The target was a cupin domain-containing protein from Actinomycetes.

Target sequence: MSGLWRIGPEEGAEFPYKPADTDTFHVIEGEAELETPDGEKIEVVAGGIYSFPAGFTATWRTRSPFMKFFVVG

Starting nanobody, numbered sequentially along the chain: QVQLQESGGGLVQAGGSLRLSCAASGFTETDYYLGWYRQAPGKEREFVAWIDTDGDTWYADSVKGRFTISRDNAKNTVYLQMNSLKPEDTAVYYCARLLILSTGLRYYWGQGTQVTVSS

Predicted complex (target, then binder):
């Protein structure tokens, strides 16, 4: 599955991130932070390409208006 | 129609405990996240806890070790056990459902239940 995913910081300020399948995405606009249960912080920023395996668990914090093109699976 | 109905709020002394319940209905089997947010007067609504259908949990740093979220899938009910309550925990607590769509997020909110912690 692929598509465009968009979120603003007010509605997506902080929510759980746990992809059911590998989530590979290119950040088109904005930035967000992923924080793992161990406290590791990973920034995802415009221009970057990131991939997280199925079951990866973090808190997603949106820092700006954010858009990504994603491929899951 | 999605419905969330909270119960269990009230007045409690600091150091005390409360257990909130939220009965959820109108969901599909693909819903993965139920949780709790809270809002104190003059502040923005803030995250407290989430639980998914697998039982994985997420907690805000301010409540870790004191609050426990749990879920009874047969009753479609989520609970928040709040221990070692502090005056800073005083807020309206909202049950929430989070739907993660292919295009973004959608939140569904309950009516809220007041929790007041006196010193």
């Amino acid at each position: 599955m692929s598509g465009l995913w968009r979120i603003g910081p007010e509605e997506g300020a902080e929510f759980p991130y746990k992809p059911a399948d590998t989530d590979t995405f290119h950040v088109i606009e904005g930035e967000a932070e992923l924080e793992t249960p161990d406290g590791e912080k990973i920034e995802v920023v415009a221009g970057g390409i990131y991939s997280f395996p199925a079951g990866f668990t973090a808190t997603w914090r949106t820092r700006s208006p954010f858009m990504k093109f994603f491929v899951v699976g | 129609q999605v419905q969330l109905q909270e119960s269990g709020g009230g007045l409690v002394q600091a150091g005390g405990s409360l257990r909130l319940s939220c009965a959820a209905s109108g969901f599909t089997e693909t819903d993965y996240y139920l949780g709790w947010y809270r809002q104190a007067p003059g502040k923005e609504r803030e995250f407290v806890a989430w639980i998914d259908t697998d039982g994985d949990t997420w907690y805000a740093d301010s409540v870790k070790g004191r609050f426990t979220i749990s879920r009874d899938n047969a009753k479609n009910t989520v609970y928040l056990q709040m221990n070692s309550l502090k005056p800073e925990d005083t807020a309206v607590y909202y049950c929430a459902r989070l739907l993660i769509l292919s295009t973004g997020l959608r939140y569904y909110w309950g009516q809220g239940t007041q929790v007041t912690v006196s010193s």

All structures and effects on binding described here were predicted by computation, and none was measured.

## Step 1: Y33M and L98W

The binder's Y33 in CDR1 and L98 in CDR3 were mutated together. Both had rested against target P16, and L98 also against target F15. The variant ranked lower, so the starting design remained the current lead. No reliable binding pose emerged. The tryptophan may have been too bulky, or the flexible methionine a poor substitute for a flat ring, but the effects could not be separated.

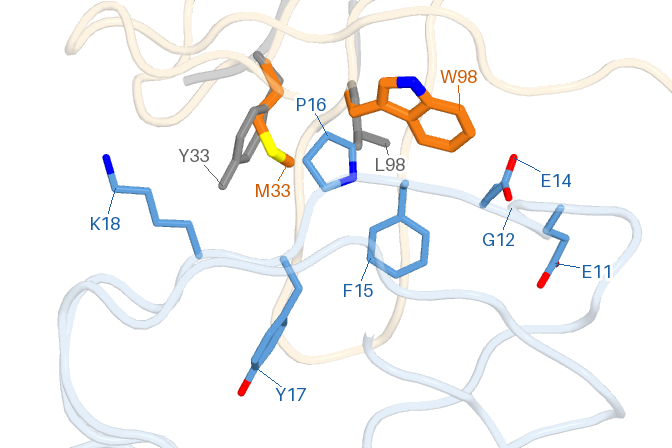
Y33M and L98W, with old side chains in gray, new ones in orange and target residues, including F15 and P16, in blue. Throughout, dashed lines are the polar contacts of just the one model drawn; the text counts only contacts that most of the models share.

## Step 2: G104W

G104W placed a large side chain on a CDR3 glycine whose backbone hydrogen-bonded to target W5. The calculation disfavored it, and it was dropped. The binder could no longer be placed with confidence. Glycine permits tight turns and close backbone approaches, either of which tryptophan could have obstructed.

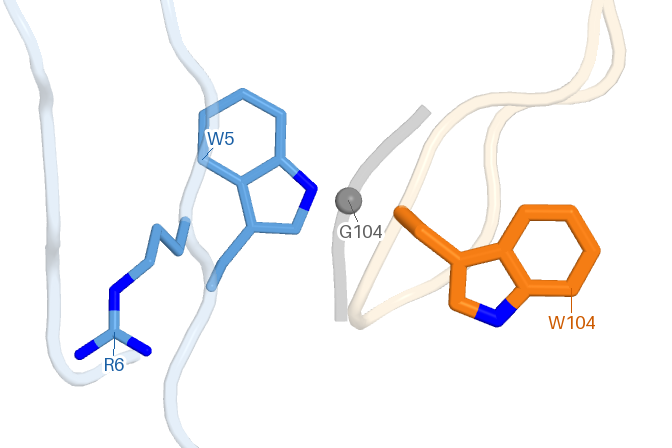
G104W beside target W5 and R6.

## Step 3: Y33F

Y33F removed the hydroxyl from the CDR1 ring lying against target P16. The modelled interface improved, and this variant became the current lead. F33 kept the proline contact. Aromatic faces stack well on proline, and the hydroxyl had no steady hydrogen-bond partner on the target, so its removal may have lowered the cost of shedding water.

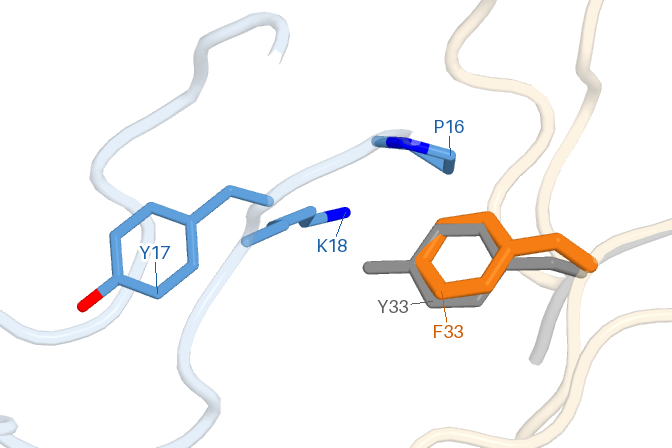
Y33F with target P16, Y17 and K18.

## Step 4: D52E

In CDR2, D52 formed a salt bridge with target K18, and D52E lengthened it by one methylene. This ranked far lower than the current lead and was discarded. The prediction gave no dependable pose. Since the charge was unchanged, the position probably depended on the short reach of aspartate, either to meet the lysine or to support the loop.

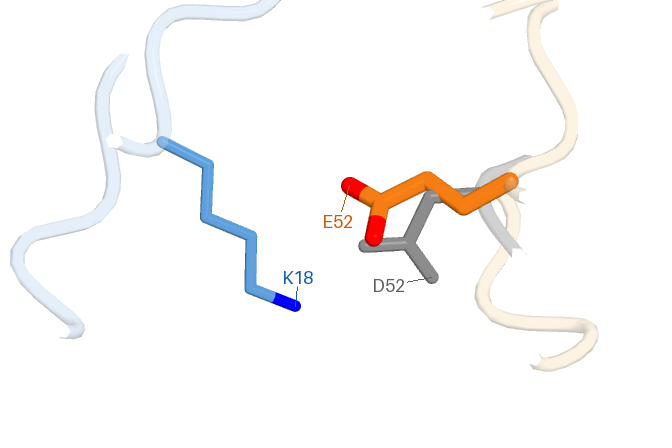
D52E and target K18.

## Step 5: T53V

T53V exchanged a hydroxyl for a methyl at a CDR2 position with no consistent target contact. The ranking was essentially unchanged, and T53 was retained. Valine did not engage the target either, which probably explained why a swap of similar shape mattered so little.

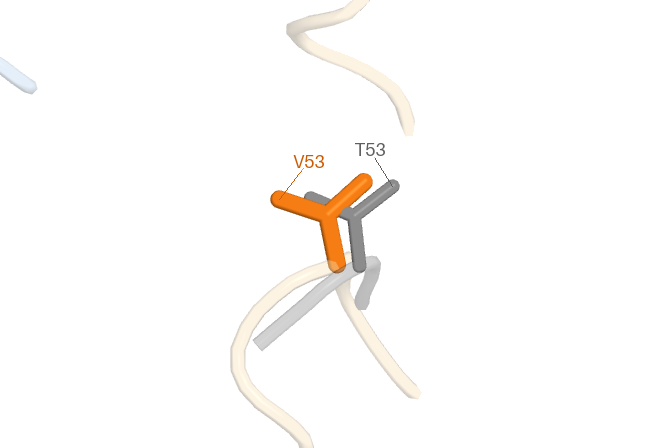
T53V, with no target residue near enough to draw.

## Step 6: E29D

E29D shortened an acidic CDR1 side chain that had no lasting contact with the target. The calculation was indifferent to it, and the current lead stood. D29 likewise found no partner, consistent with a position outside the interface.

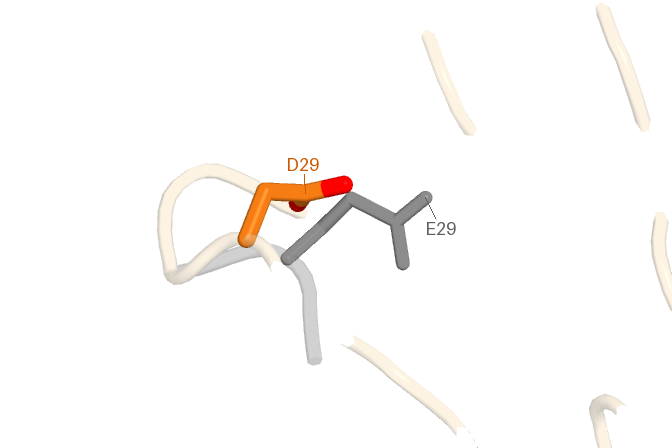
E29D, with no target residue within drawing range.

## Step 7: T103I

The CDR3 residue T103, whose main chain hydrogen-bonded to that of target R6, was changed to isoleucine. The mutation was expected to reduce affinity and was not kept. I103 only grazed target L4, W5 and R6, and the hydrogen bond was gone. The larger, nonpolar side chain may have shifted the loop out of alignment with the target strand.

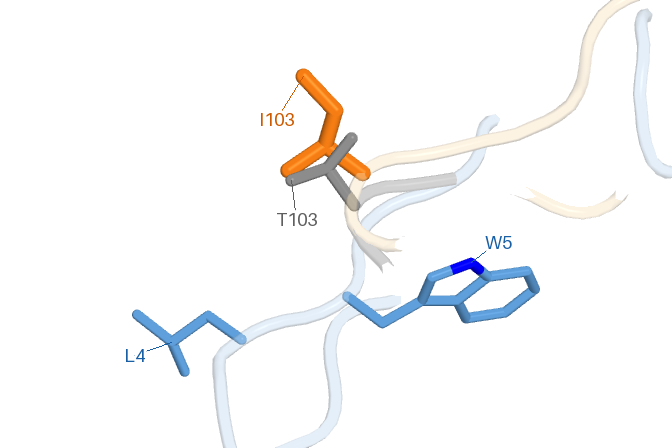
T103I next to target L4 and W5.

## Step 8: W50V and W58F

Two CDR2 tryptophans were made smaller. W50 had touched target P16, while W58 had lain against target P16, K18 and T57 and hydrogen-bonded to the backbone of A58. The modelled interface deteriorated sharply, and the pair was rejected.

V50 and F58 kept the same packing partners, but the bond to A58 disappeared, as phenylalanine has no counterpart to the indole NH. The binder's L98 and I100 also lost contact with target F15. Either loss could have mattered, and this step alone could not assign the cost to one mutation.

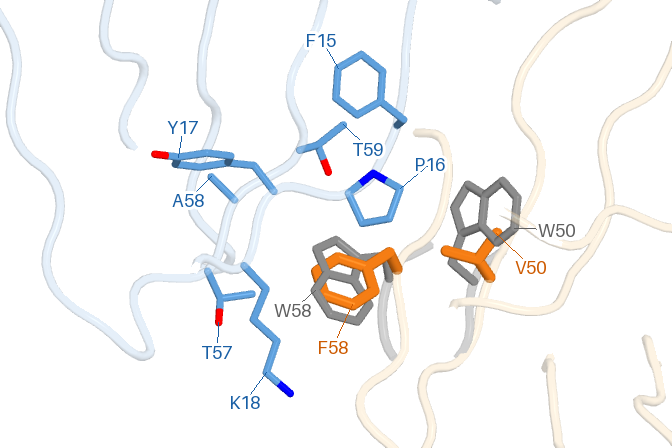
W50V and W58F among target residues including P16, K18, T57 and A58.

## Step 9: D56T

D56T removed the charge from another CDR2 aspartate salt-bridged to target K18. The variant ranked about level with the current lead and was not adopted. T56 hydrogen-bonded to the lysine and nestled against it, which apparently compensated for the lost ion pair while the binder's D52 and D54 still supplied negative charge.

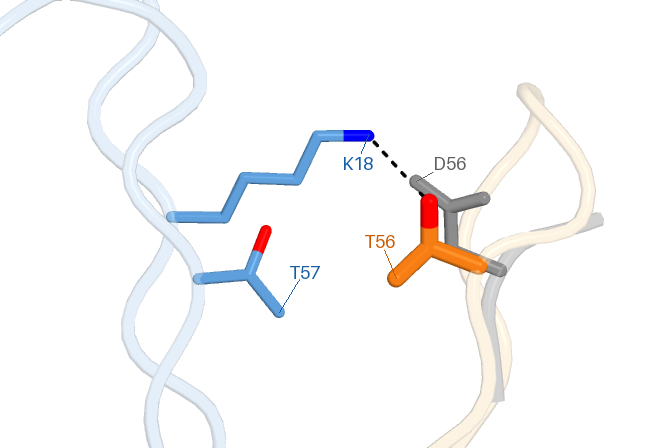
D56T with target K18 and T57.

## Step 10: D52Q and G104F

D52Q neutralized a CDR2 partner of target K18, and G104F added a ring where the CDR3 backbone bonded to target W5. The calculation strongly disfavored the combination, leaving the current lead in place. No trustworthy pose was obtained. Both positions had already responded poorly to larger residues, so both mutations may have contributed.

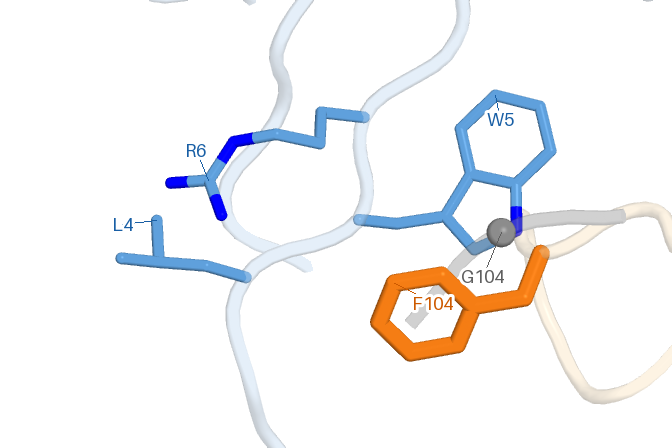
G104F near target L4, W5 and R6, with the variant laid onto the earlier design's pose.

## Step 11: W58Y

W58Y replaced the CDR2 indole that spanned target P16, K18 and T57 and bonded to the backbone of A58. It was expected to reduce affinity greatly, and W58 stayed. The predicted complex was too uncertain for contacts to be read. Tyrosine can donate a hydrogen bond, but from a different point on a smaller ring, so it probably could not match both the packing and the bonding geometry of tryptophan.

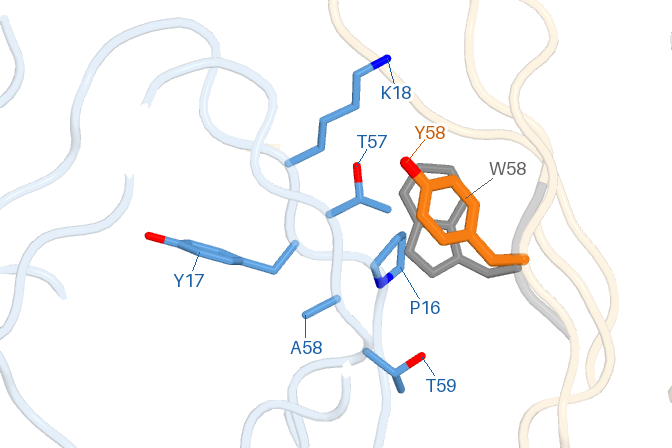
W58Y overlaid on the earlier design's pose, with target residues including P16, K18, T57 and A58.

## Step 12: L98D and S102M

Both mutations fell in CDR3, where L98 sat against target F15 and P16, and S102 only brushed target M1, L4, W5 and F70. The variant ranked far lower and was set aside. It had no well-defined binding mode. Burying a carboxylate against phenylalanine and proline was a plausible cause, although a penalty from the longer M102 could not be excluded.

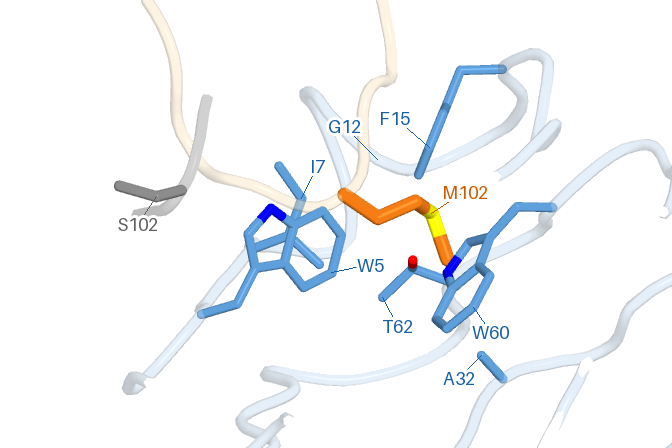
S102M superimposed on the earlier design's pose, with target residues including W5, I7 and F15.

## Step 13: E29D and I100Y

E29D, at the noncontacting CDR1 position, was combined with I100Y in CDR3, where isoleucine had leaned on target F15. The calculation favored this variant, and both mutations entered the current lead.

Y100 kept the F15 contact and added a hydrogen bond to the backbone of target P16, while D29 remained unengaged. Because E29D alone had made no real difference in step 6, the gain most likely came from tyrosine, whose ring could cover a nonpolar surface while its hydroxyl reached the main chain.

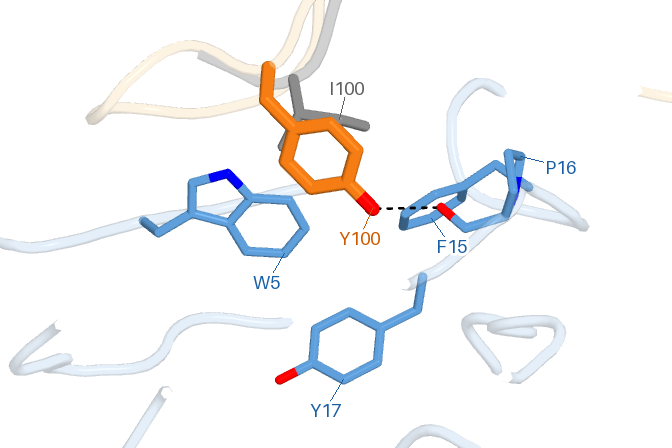
I100Y with target W5, F15, P16 and Y17.

## Step 14: D54S and Y100D

D54S altered a CDR2 aspartate paired with target K18, and Y100D replaced the CDR3 ring that contacted target F15 and the P16 backbone. The modelled interface deteriorated markedly, and neither mutation was carried forward.

S54 held K18 through a hydrogen bond in place of the salt bridge. D100 gave up the tyrosine's contacts and bonded to target W5, which lost its bond to the binder's G104 backbone. Uncovering F15, disturbing CDR3 and reducing the charge around K18 could all have played a part.

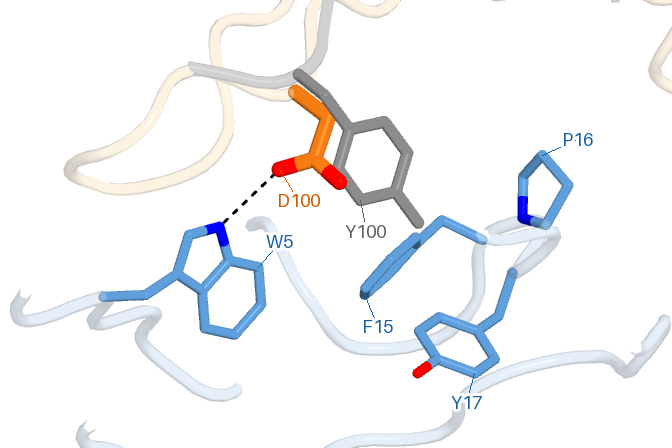
Y100D with target W5, F15, P16 and Y17.

## Step 15: W50V

W50V was made on its own, shrinking the CDR2 side chain that touched target P16. It was expected to enhance affinity, and the variant became the current lead.

V50 still reached P16, but the binder's L98 lost contact with target F15 and P16, and its L105 with target W5. These contacts did not explain the gain, though relief of crowding was one possibility. The result pointed to W58F as the likelier problem in step 8, with the caveat that the current lead had changed in between.

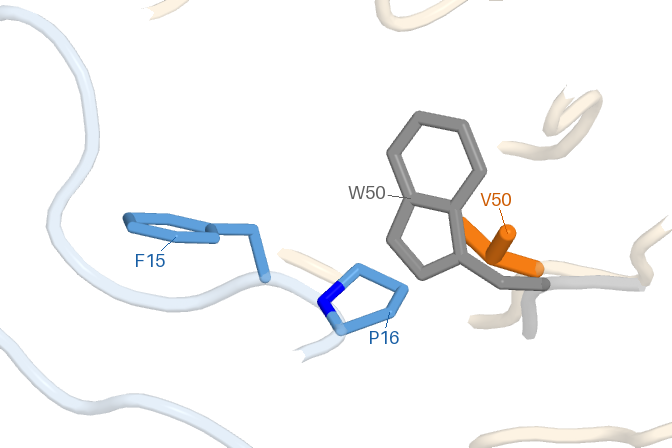
W50V beside target F15 and P16.

## Step 16: D56Y

D56Y put an aromatic ring in place of a CDR2 carboxylate paired with target K18. The variant ranked far below the current lead, so D56 was kept. Y56 lay against target T57 and no longer engaged K18, while the binder's L98 regained contact with target P16. Threonine had been tolerated here, so charge loss alone was an unlikely explanation. The ring's bulk, or the absence of any polar bond from this position to the lysine, fitted both results better.

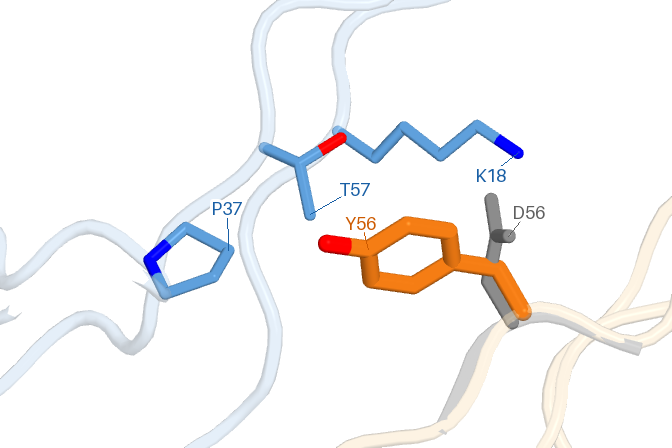
D56Y with target K18, P37 and T57.

## The final design and what the predictions favored

The best design came from step 15 and carried E29D, Y33F, W50V and I100Y. It ranked far higher than the starting nanobody, and its interface was predicted with confidence.

Final sequence: QVQLQESGGGLVQAGGSLRLSCAASGFTDTDYFLGWYRQAPGKEREFVAVIDTDGDTWYADSVKGRFTISRDNAKNTVYLQMNSLKPEDTAVYYCARLLYLSTGLRYYWGQGTQVTVSS

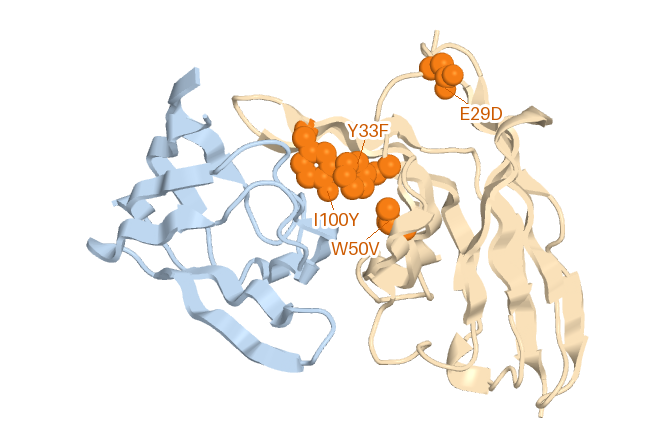
The whole final complex, with the target in pale blue, the binder in pale orange and side chains that differ from the start as orange spheres.

The predictions favored a binder that covered target F15 and P16 with well-fitted nonpolar surfaces: phenylalanine at 33, a compact valine at 50, tryptophan at 58 and tyrosine at 100. The last two also hydrogen-bonded to the target's backbone, suggesting that a polar group on a ring was most useful where it had a partner.

Around target K18, the calculation preferred short acidic or polar side chains in CDR2. Position 52 did best as aspartate, with even glutamate disfavored, whereas 56 accepted threonine. D54 also paired with the lysine but was never mutated alone.

CDR3 held target W5 and R6 through the backbone of L101, T103 and G104, with L105 against target I7 and F15, and keeping T103 and G104 was favored. Framework residues Y37 and F47 met target E14, and the binder's D61 lay near the like-charged target E35, but none of these was varied. Positions 29 and 53 tolerated conservative changes.

The predictions argued against added bulk at 52, 56, 103 or 104 and against smaller rings at 58. Less firmly, since the evidence came from paired mutations, they also argued against acidic side chains at 98 or 100, beside the target's nonpolar F15 and P16.